# Designing a helical binder against a charged, tyrosine-bearing patch on CaiE

The target is the carnitine operon protein CaiE from Sedimentisphaera, and the binder is a small helical protein of 67 residues. The site is chemically mixed. One target helix offers Y147, an aromatic ring, beside the greasy I146, with the acid E143 and the bases K144 and K148 close by. Around it lie two more acids, E127 and E151, and a polar loop running from G129 through S130 and N131 to N132. A binder has to cover the tyrosine and isoleucine, answer the acids, and avoid crowding its own positive charges against the target's lysines.

The structures and binding outcomes described here were all computed, and none was measured in a laboratory.

Target sequence: MIHKGPYGREPEIAQSAFVHPSAVIIGNVKIGENVFVGPNASLRADESQSTITVGNNSNIQDNVVMHCLENSSVDVGENCTLGHNVILHAPCKTGTHCSIGFGSILFNCTVGSKVVIKHNCSIDNIEIGSNNLVDSGMIIGGEKDIYKIRELDVKNREFAEDVLKCCLDLAKRYKKIEAEIQSKYQ

Starting binder sequence: SSEEIREVRREIEDLEREIRRMAKALREMAQEGKEDSEEFKQLRENVIQKLKRLREAKRKLRELEAQ

A model of the two together, with the target as the first chain:
Amino acid sequence: MIHKGPYGREPEIAQSAFVHPSAVIIGNVKIGENVFVGPNASLRADESQSTITVGNNSNIQDNVVMHCLENSSVDVGENCTLGHNVILHAPCKTGTHCSIGFGSILFNCTVGSKVVIKHNCSIDNIEIGSNNLVDSGMIIGGEKDIYKIRELDVKNREFAEDVLKCCLDLAKRYKKIEAEIQSKYQ
Amino acid sequence: SSEEIREVRREIEDLEREIRRMAKALREMAQEGKEDSEEFKQLRENVIQKLKRLREAKRKLRELEAQ
């Protein structure tokens, strides 16, 4: 379900993007080209001066939640993968080619490009530079936890890029049957 | 100036390299169960101070590039 928020802002969704009909997109949300928004995702920029932006070729998997505070934004760069059950809450920004694993939560943080955050991480109150990795299960609550972030290795970088490629192909396949899918949600 | 921007970028690169090296040392100490040691705590505080310097350098770079 795609509709404007209570402050009159409407989502802007690129024609080539696929949004599953069970997903909810409300308010000042900008979805780029070739983006996939999976089942039951909730992208809600419905507060005053709030914004969500999803860059081209990114994929937003099942049950992802994005929400903004007043005067804040969630900005997802191009070519990013947000795995199932990821939560991004403003203020939150990623660069390009990031991979965020299942169930991870990002809040009050800035993430560079080519960052891999694995599963079930809690990322709060920190800036993570480009080309870094956070292993599964890490709790990062500020600069005191910076030592828990390590350099992105080739194996994890290549895996993230392979997943991105597969998700882009799958998004295009969903786009081809979009009309049939939409008709079943009447 | 161009020269000033290059110098600040070099400072940022040096700080990032130092922080990465120190963070690796902290990770190794944590794997050895030393997170409560005074050595770990002091090294972590040193990293936090370098992170403050890094933020200041990045802010200065943004100001210089905006001119």

In the starting model, binder residues A23, L26, R27 and F40 pack on target Y147, and E35 hydrogen-bonds to it. Binder R20, R55 and K58 form salt bridges with target E151, E143 and E127. This design is the first incumbent, the version each mutant is compared with until another replaces it.

## 1. R27N

This substitution on the binder's first helix replaced arginine with asparagine, and the mutant was predicted to bind about as tightly as the incumbent. R27 had hydrogen-bonded to the backbone of target Y147 and I149 while packing on Y147 and R150. N27 kept only the bond to the Y147 backbone. Binder A30 picked up packing on Y147 as A23 lost it, which may have offset part of the loss. The starting design remained the incumbent.

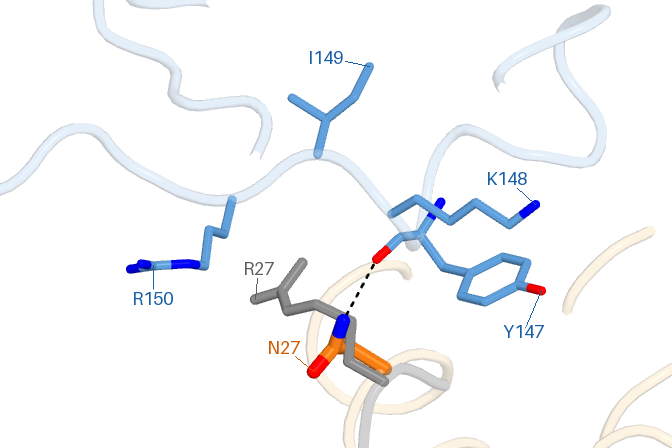
R27N, with target residues Y147, K148, I149 and R150; the old side chain is gray, the new one orange and the target blue. Each close-up shows one of several predicted models, with close polar atoms joined by dashes; some don't hold up in repeat predictions, and the text doesn't count them.

## 2. L51R

Here a leucine on the second helix became arginine, and the mutant was predicted to bind more tightly. L51 had packed on target E143 and I146. R51 still packed on I146, but also formed a salt bridge with E143 and hydrogen-bonded to the backbone of E127. Binder K58 lost its salt bridge with E127 in the exchange. A likely reason for the gain is the new positive charge beside an acid. L51R was carried forward as the new incumbent.

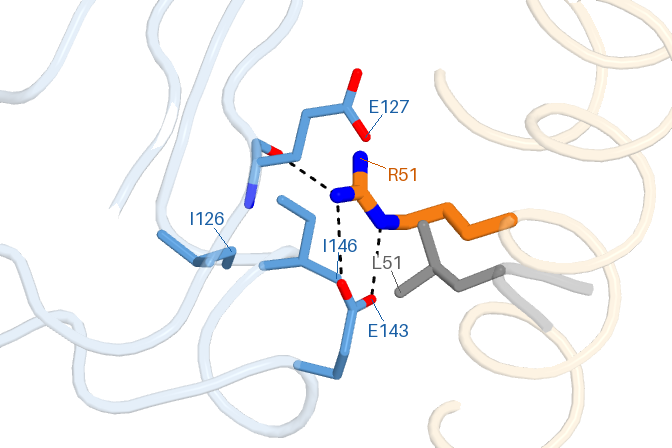
L51R, with target residues I126, E127, E143 and I146.

## 3. I48V

This substitution trimmed a second-helix isoleucine to valine, and predicted binding was essentially unchanged. I48 had packed on target E143 and K144; V48 kept E143 and let go of K144. Binder R27 also lost its packing on K148. Both side chains are greasy and similar in size, which probably explains the small effect. The incumbent stayed as it was, with I48.

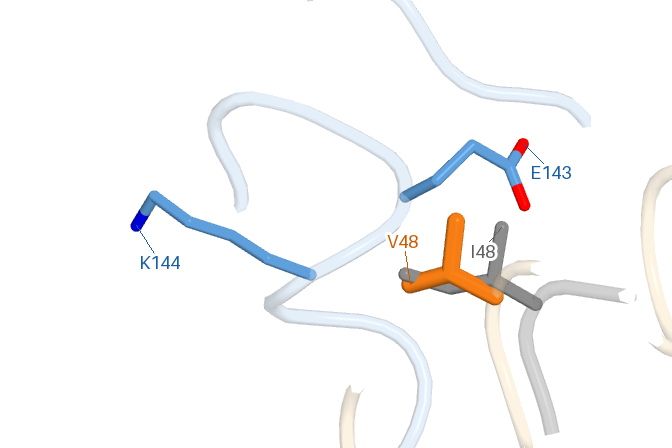
I48V, with target residues E143 and K144.

## 4. R27Q

Position 27 was changed again, this time from arginine to glutamine, and the mutant was predicted to bind more weakly. Q27 held on to the I149 backbone bond and the packing on Y147 and R150, but lost the bond to the Y147 backbone and the packing on K148. Elsewhere, binder R20 lost its salt bridge with target E151. The contacts do not settle why glutamine did worse than asparagine had, and the two were tried in different incumbents. R27 was retained.

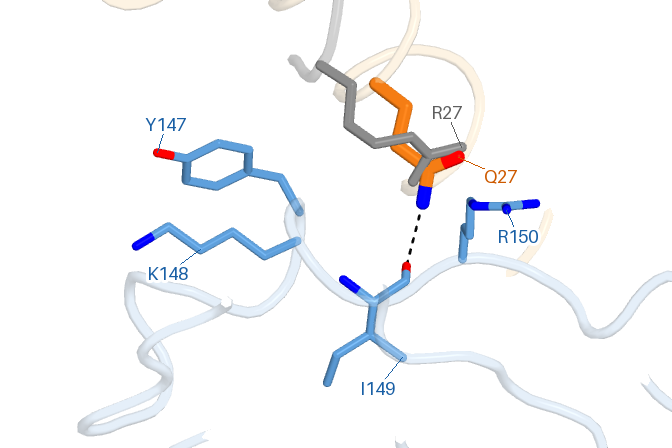
R27Q, with target residues Y147, K148, I149 and R150.

## 5. R20K and F40T

Two substitutions were made together, arginine to lysine on the first helix and phenylalanine to threonine on the second, and the double mutant was predicted to bind far more weakly. In the incumbent, R20 packed on and salt-bridged target E151, while F40 packed on Y147. The model gave no reliable placement for the mutant, so its contacts cannot be read. Threonine has no aromatic ring to set against Y147, which may have contributed, but the pair does not show which change did the harm. Neither was kept.

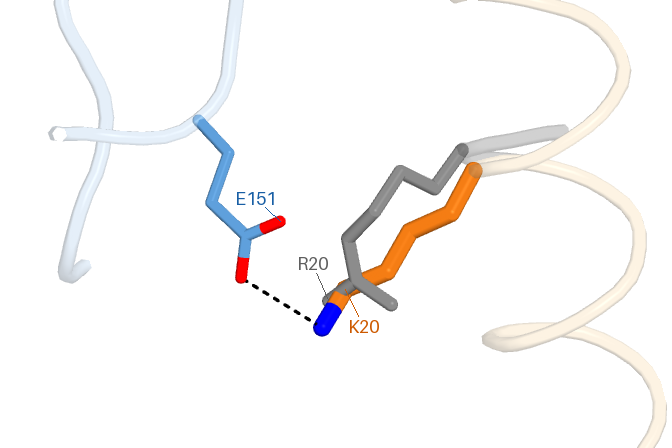
R20K, one of the two substitutions, with target residue E151.

## 6. E35L

This substitution, in the loop between the helices, swapped a glutamate for leucine, and the mutant was predicted to bind about equally well. E35 by now had only a marginal contact with target Y147, whereas L35 packed against it. Binder L26 and V47 also gained packing on I146. Against that, R27 lost its bond to the Y147 backbone and its packing on K148, and A23 lost Y147. These gains and losses may simply have cancelled. E35 stayed in the incumbent.

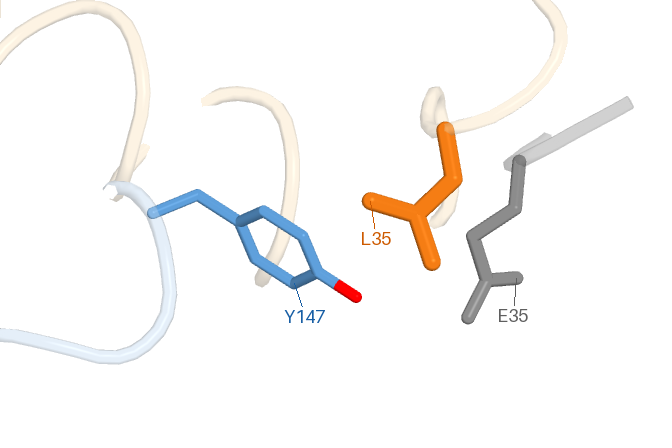
E35L, with target residue Y147.

## 7. R51M

Position 51 went from arginine to methionine, and the change was predicted to destabilize the complex. M51 packed on target E143 and I146, but the salt bridge with E143 and the bond to the E127 backbone were gone. Binder K58 regained its salt bridge with E127, without making up the difference. Methionine is uncharged, so the lost attraction to E143 is a plausible cause. The incumbent kept R51.

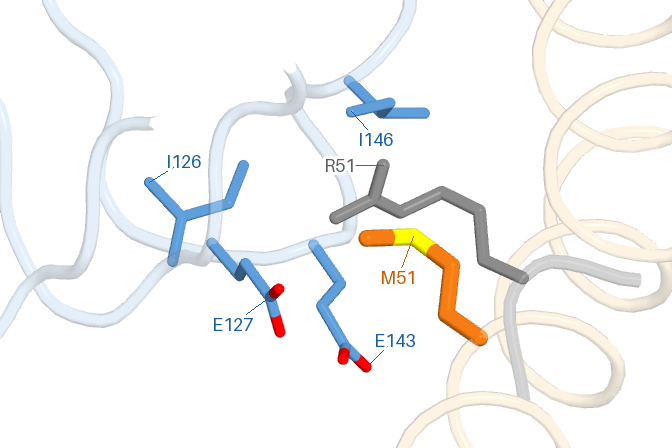
R51M, with target residues I126, E127, E143 and I146.

## 8. A30E

A first-helix alanine became glutamate, and this mutant was predicted to bind more tightly. A30 had made only slight contact with target Y147. E30 both packed on that tyrosine and hydrogen-bonded to it. The longer, polar side chain probably helped by offering a bond that alanine cannot make. With A30E added, the design became the new incumbent.

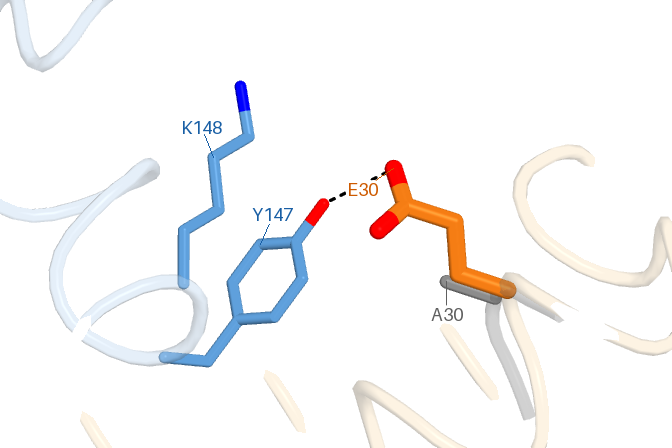
A30E, with target residues Y147 and K148.

## 9. R44H and L54F

Two second-helix substitutions came together, arginine to histidine and leucine to phenylalanine, and they were predicted to stabilize the complex. R44 had packed on target K144 and Y147; H44 kept both contacts and added a hydrogen bond to the backbone of K144. Position 54 had no steady target contact before or after. Binder K58 regained its salt bridge with E127, and R20 bonded to the S130 backbone, while I48 lost its packing on E143 and K144. Histidine carries less positive charge than arginine, which may suit a spot beside a lysine, but the pair leaves the credit unassigned. Both changes entered the incumbent.

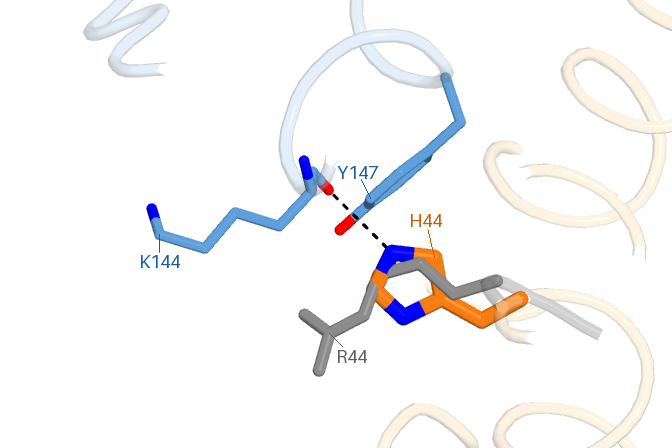
R44H, one of the two substitutions, with target residues K144 and Y147.

## 10. F40M

Phenylalanine 40 was replaced by methionine, and the mutant was predicted to bind far more weakly. F40 had packed on target Y147. With M40 the model could not settle on a dependable arrangement, so there are no new contacts to compare. Methionine is greasy but not aromatic, which suggests that greasiness alone does not suffice here. F40 remained.

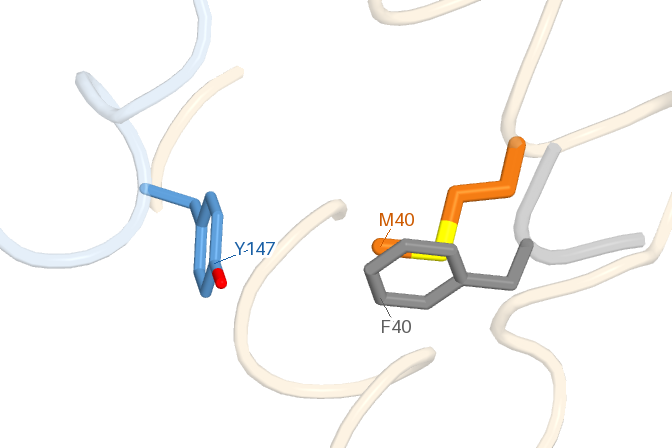
F40M, with target residue Y147.

## 11. R51A

Position 51 changed from arginine to alanine, and the mutant was predicted to bind more tightly. A51 still packed on target E143 and I146, though the salt bridge with E143 and the bond to the E127 backbone disappeared. Binder K58 also lost its salt bridge with E127. In return, I48 packed on E143 and K144 again, and V47 on I146. The small side chain may have left room for these neighbors, an advantage the bulkier methionine would not have had. A51 joined the incumbent.

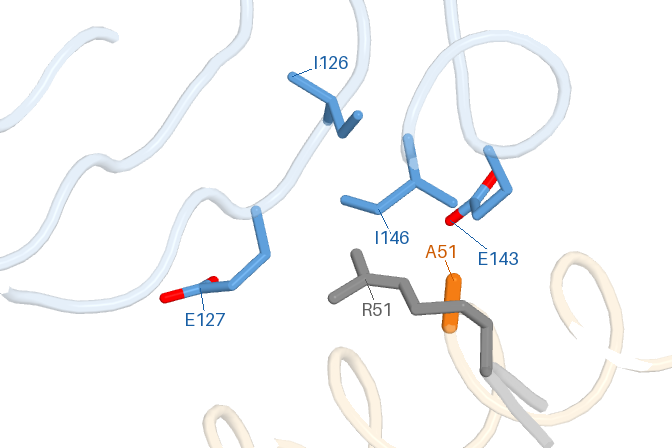
R51A, with target residues I126, E127, E143 and I146.

## 12. F40Y

This substitution turned phenylalanine 40 into tyrosine, and it was predicted to destabilize the complex severely. The binder shifted in the model, and Y40 had no lasting contact with the target, where F40 had packed on Y147. Binder I19 and V47 moved onto Y147, while L26 came off it. Tyrosine keeps the ring but adds a polar hydroxyl, which this position apparently did not accommodate. The incumbent kept F40.

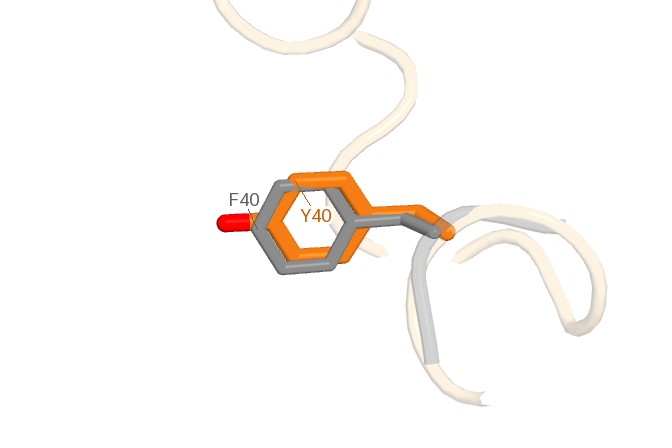
F40Y, with the old binder laid onto the new pose; no target residue is close enough to be drawn.

## 13. A23R

A first-helix alanine became arginine, and predicted binding barely moved. A23 had packed on target Y147. R23 packed on I146, Y147 and I149, and hydrogen-bonded to N132 and to the backbone of I149. The contacts do not explain why so many additions brought no predicted benefit; the only listed loss was the packing of H44 on K144. A23 stayed.

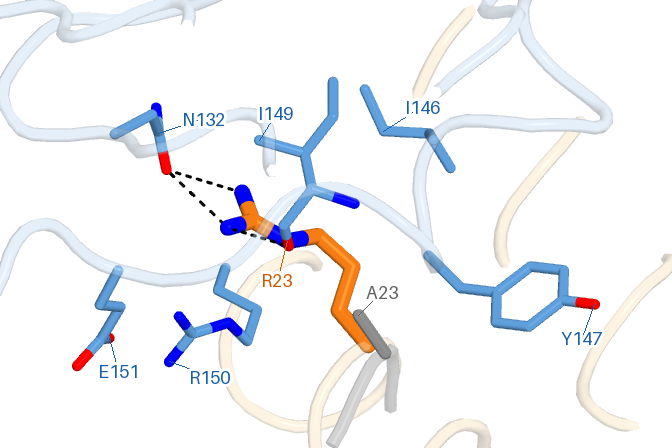
A23R, with target residues N132, I146, Y147, I149, R150 and E151.

## 14. H44R

Histidine 44 was returned to arginine, with F54 left in place, and the mutant was predicted to bind more weakly. R44 showed the same contacts as H44: packing on target K144 and Y147, and a bond to the K144 backbone. The contact list therefore cannot account for the drop. Arginine's fuller positive charge near K144 is one possible reason. H44 was retained.

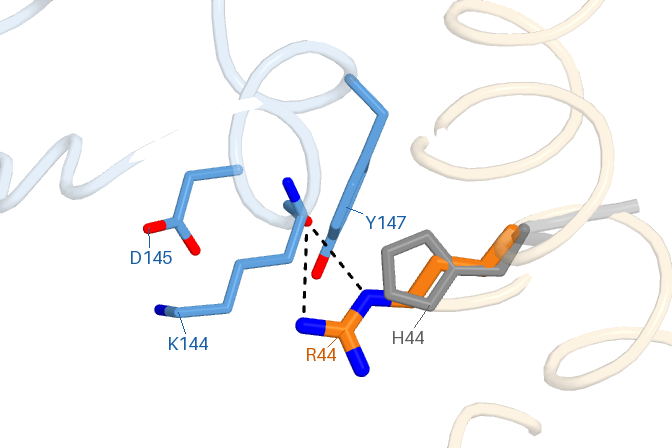
H44R, with target residues K144, D145 and Y147.

## 15. A23G

Alanine 23 was cut down to glycine, and the mutant was predicted to bind about as well as the incumbent. A23 had packed on target Y147, while G23 only grazed it. That small contact seems to have carried little weight in the prediction. The incumbent again stood.

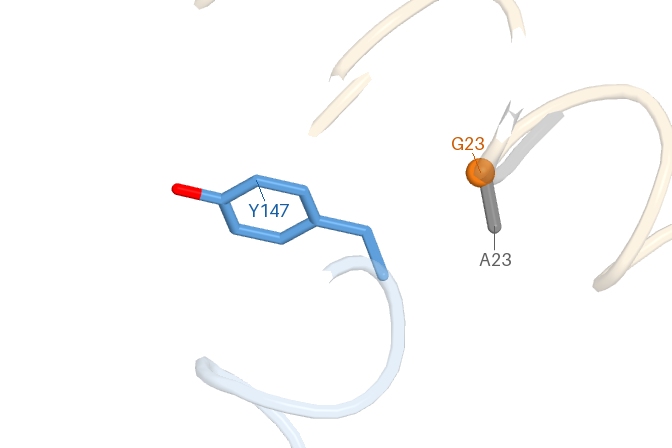
A23G, with target residue Y147.

## The final design

The best design overall is the incumbent that emerged from R51A. It differs from the start by A30E, R44H, L51A and L54F, and is predicted to bind far more tightly than the starting binder.

Final binder sequence: SSEEIREVRREIEDLEREIRRMAKALREMEQEGKEDSEEFKQLHENVIQKAKRFREAKRKLRELEAQ

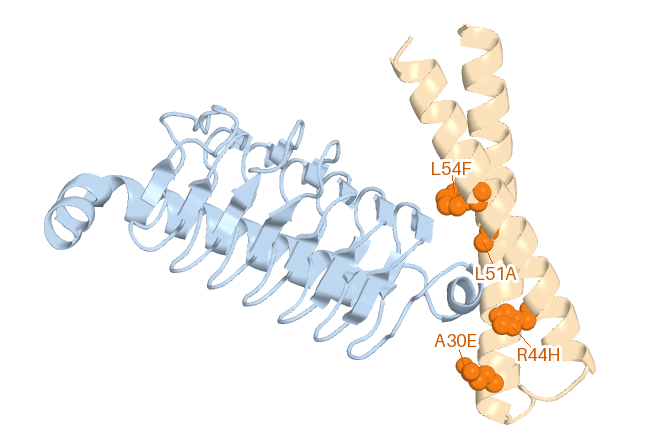
The whole final complex, with the target pale blue, the binder pale orange and the side chains that differ from the start shown as orange spheres.

## What this target wants from a binder

Target Y147 is the center of the modelled interface, and the predictions favor phenylalanine at binder position 40 to cover it. Methionine and tyrosine there were both predicted to be very costly, and threonine appeared in a failed pair. Glutamate at position 30 adds a favorable polar contact to the same tyrosine.

Beside target K144, the predictions favor histidine over arginine at position 44. Near E143 and I146, position 51 depends on its surroundings: arginine beat leucine and methionine in earlier incumbents, but alanine beat arginine later. A small residue there looks best in the final design, where R55 still salt-bridges E143 and R62 pairs with E127.

Arginine at position 27 is a sound choice, since glutamine was predicted to be worse and asparagine no better. R20 pairs with target E151, but was never tested alone. F54 packs on E127 and G129 in the final model, yet its own contribution remains unknown. Positions 23, 35 and 48 tolerated the changes tried, so they offer freedom rather than obvious gains.

What the predictions advise against is altering F40, adding positive charge next to K144, and counting contacts as if each one must improve binding.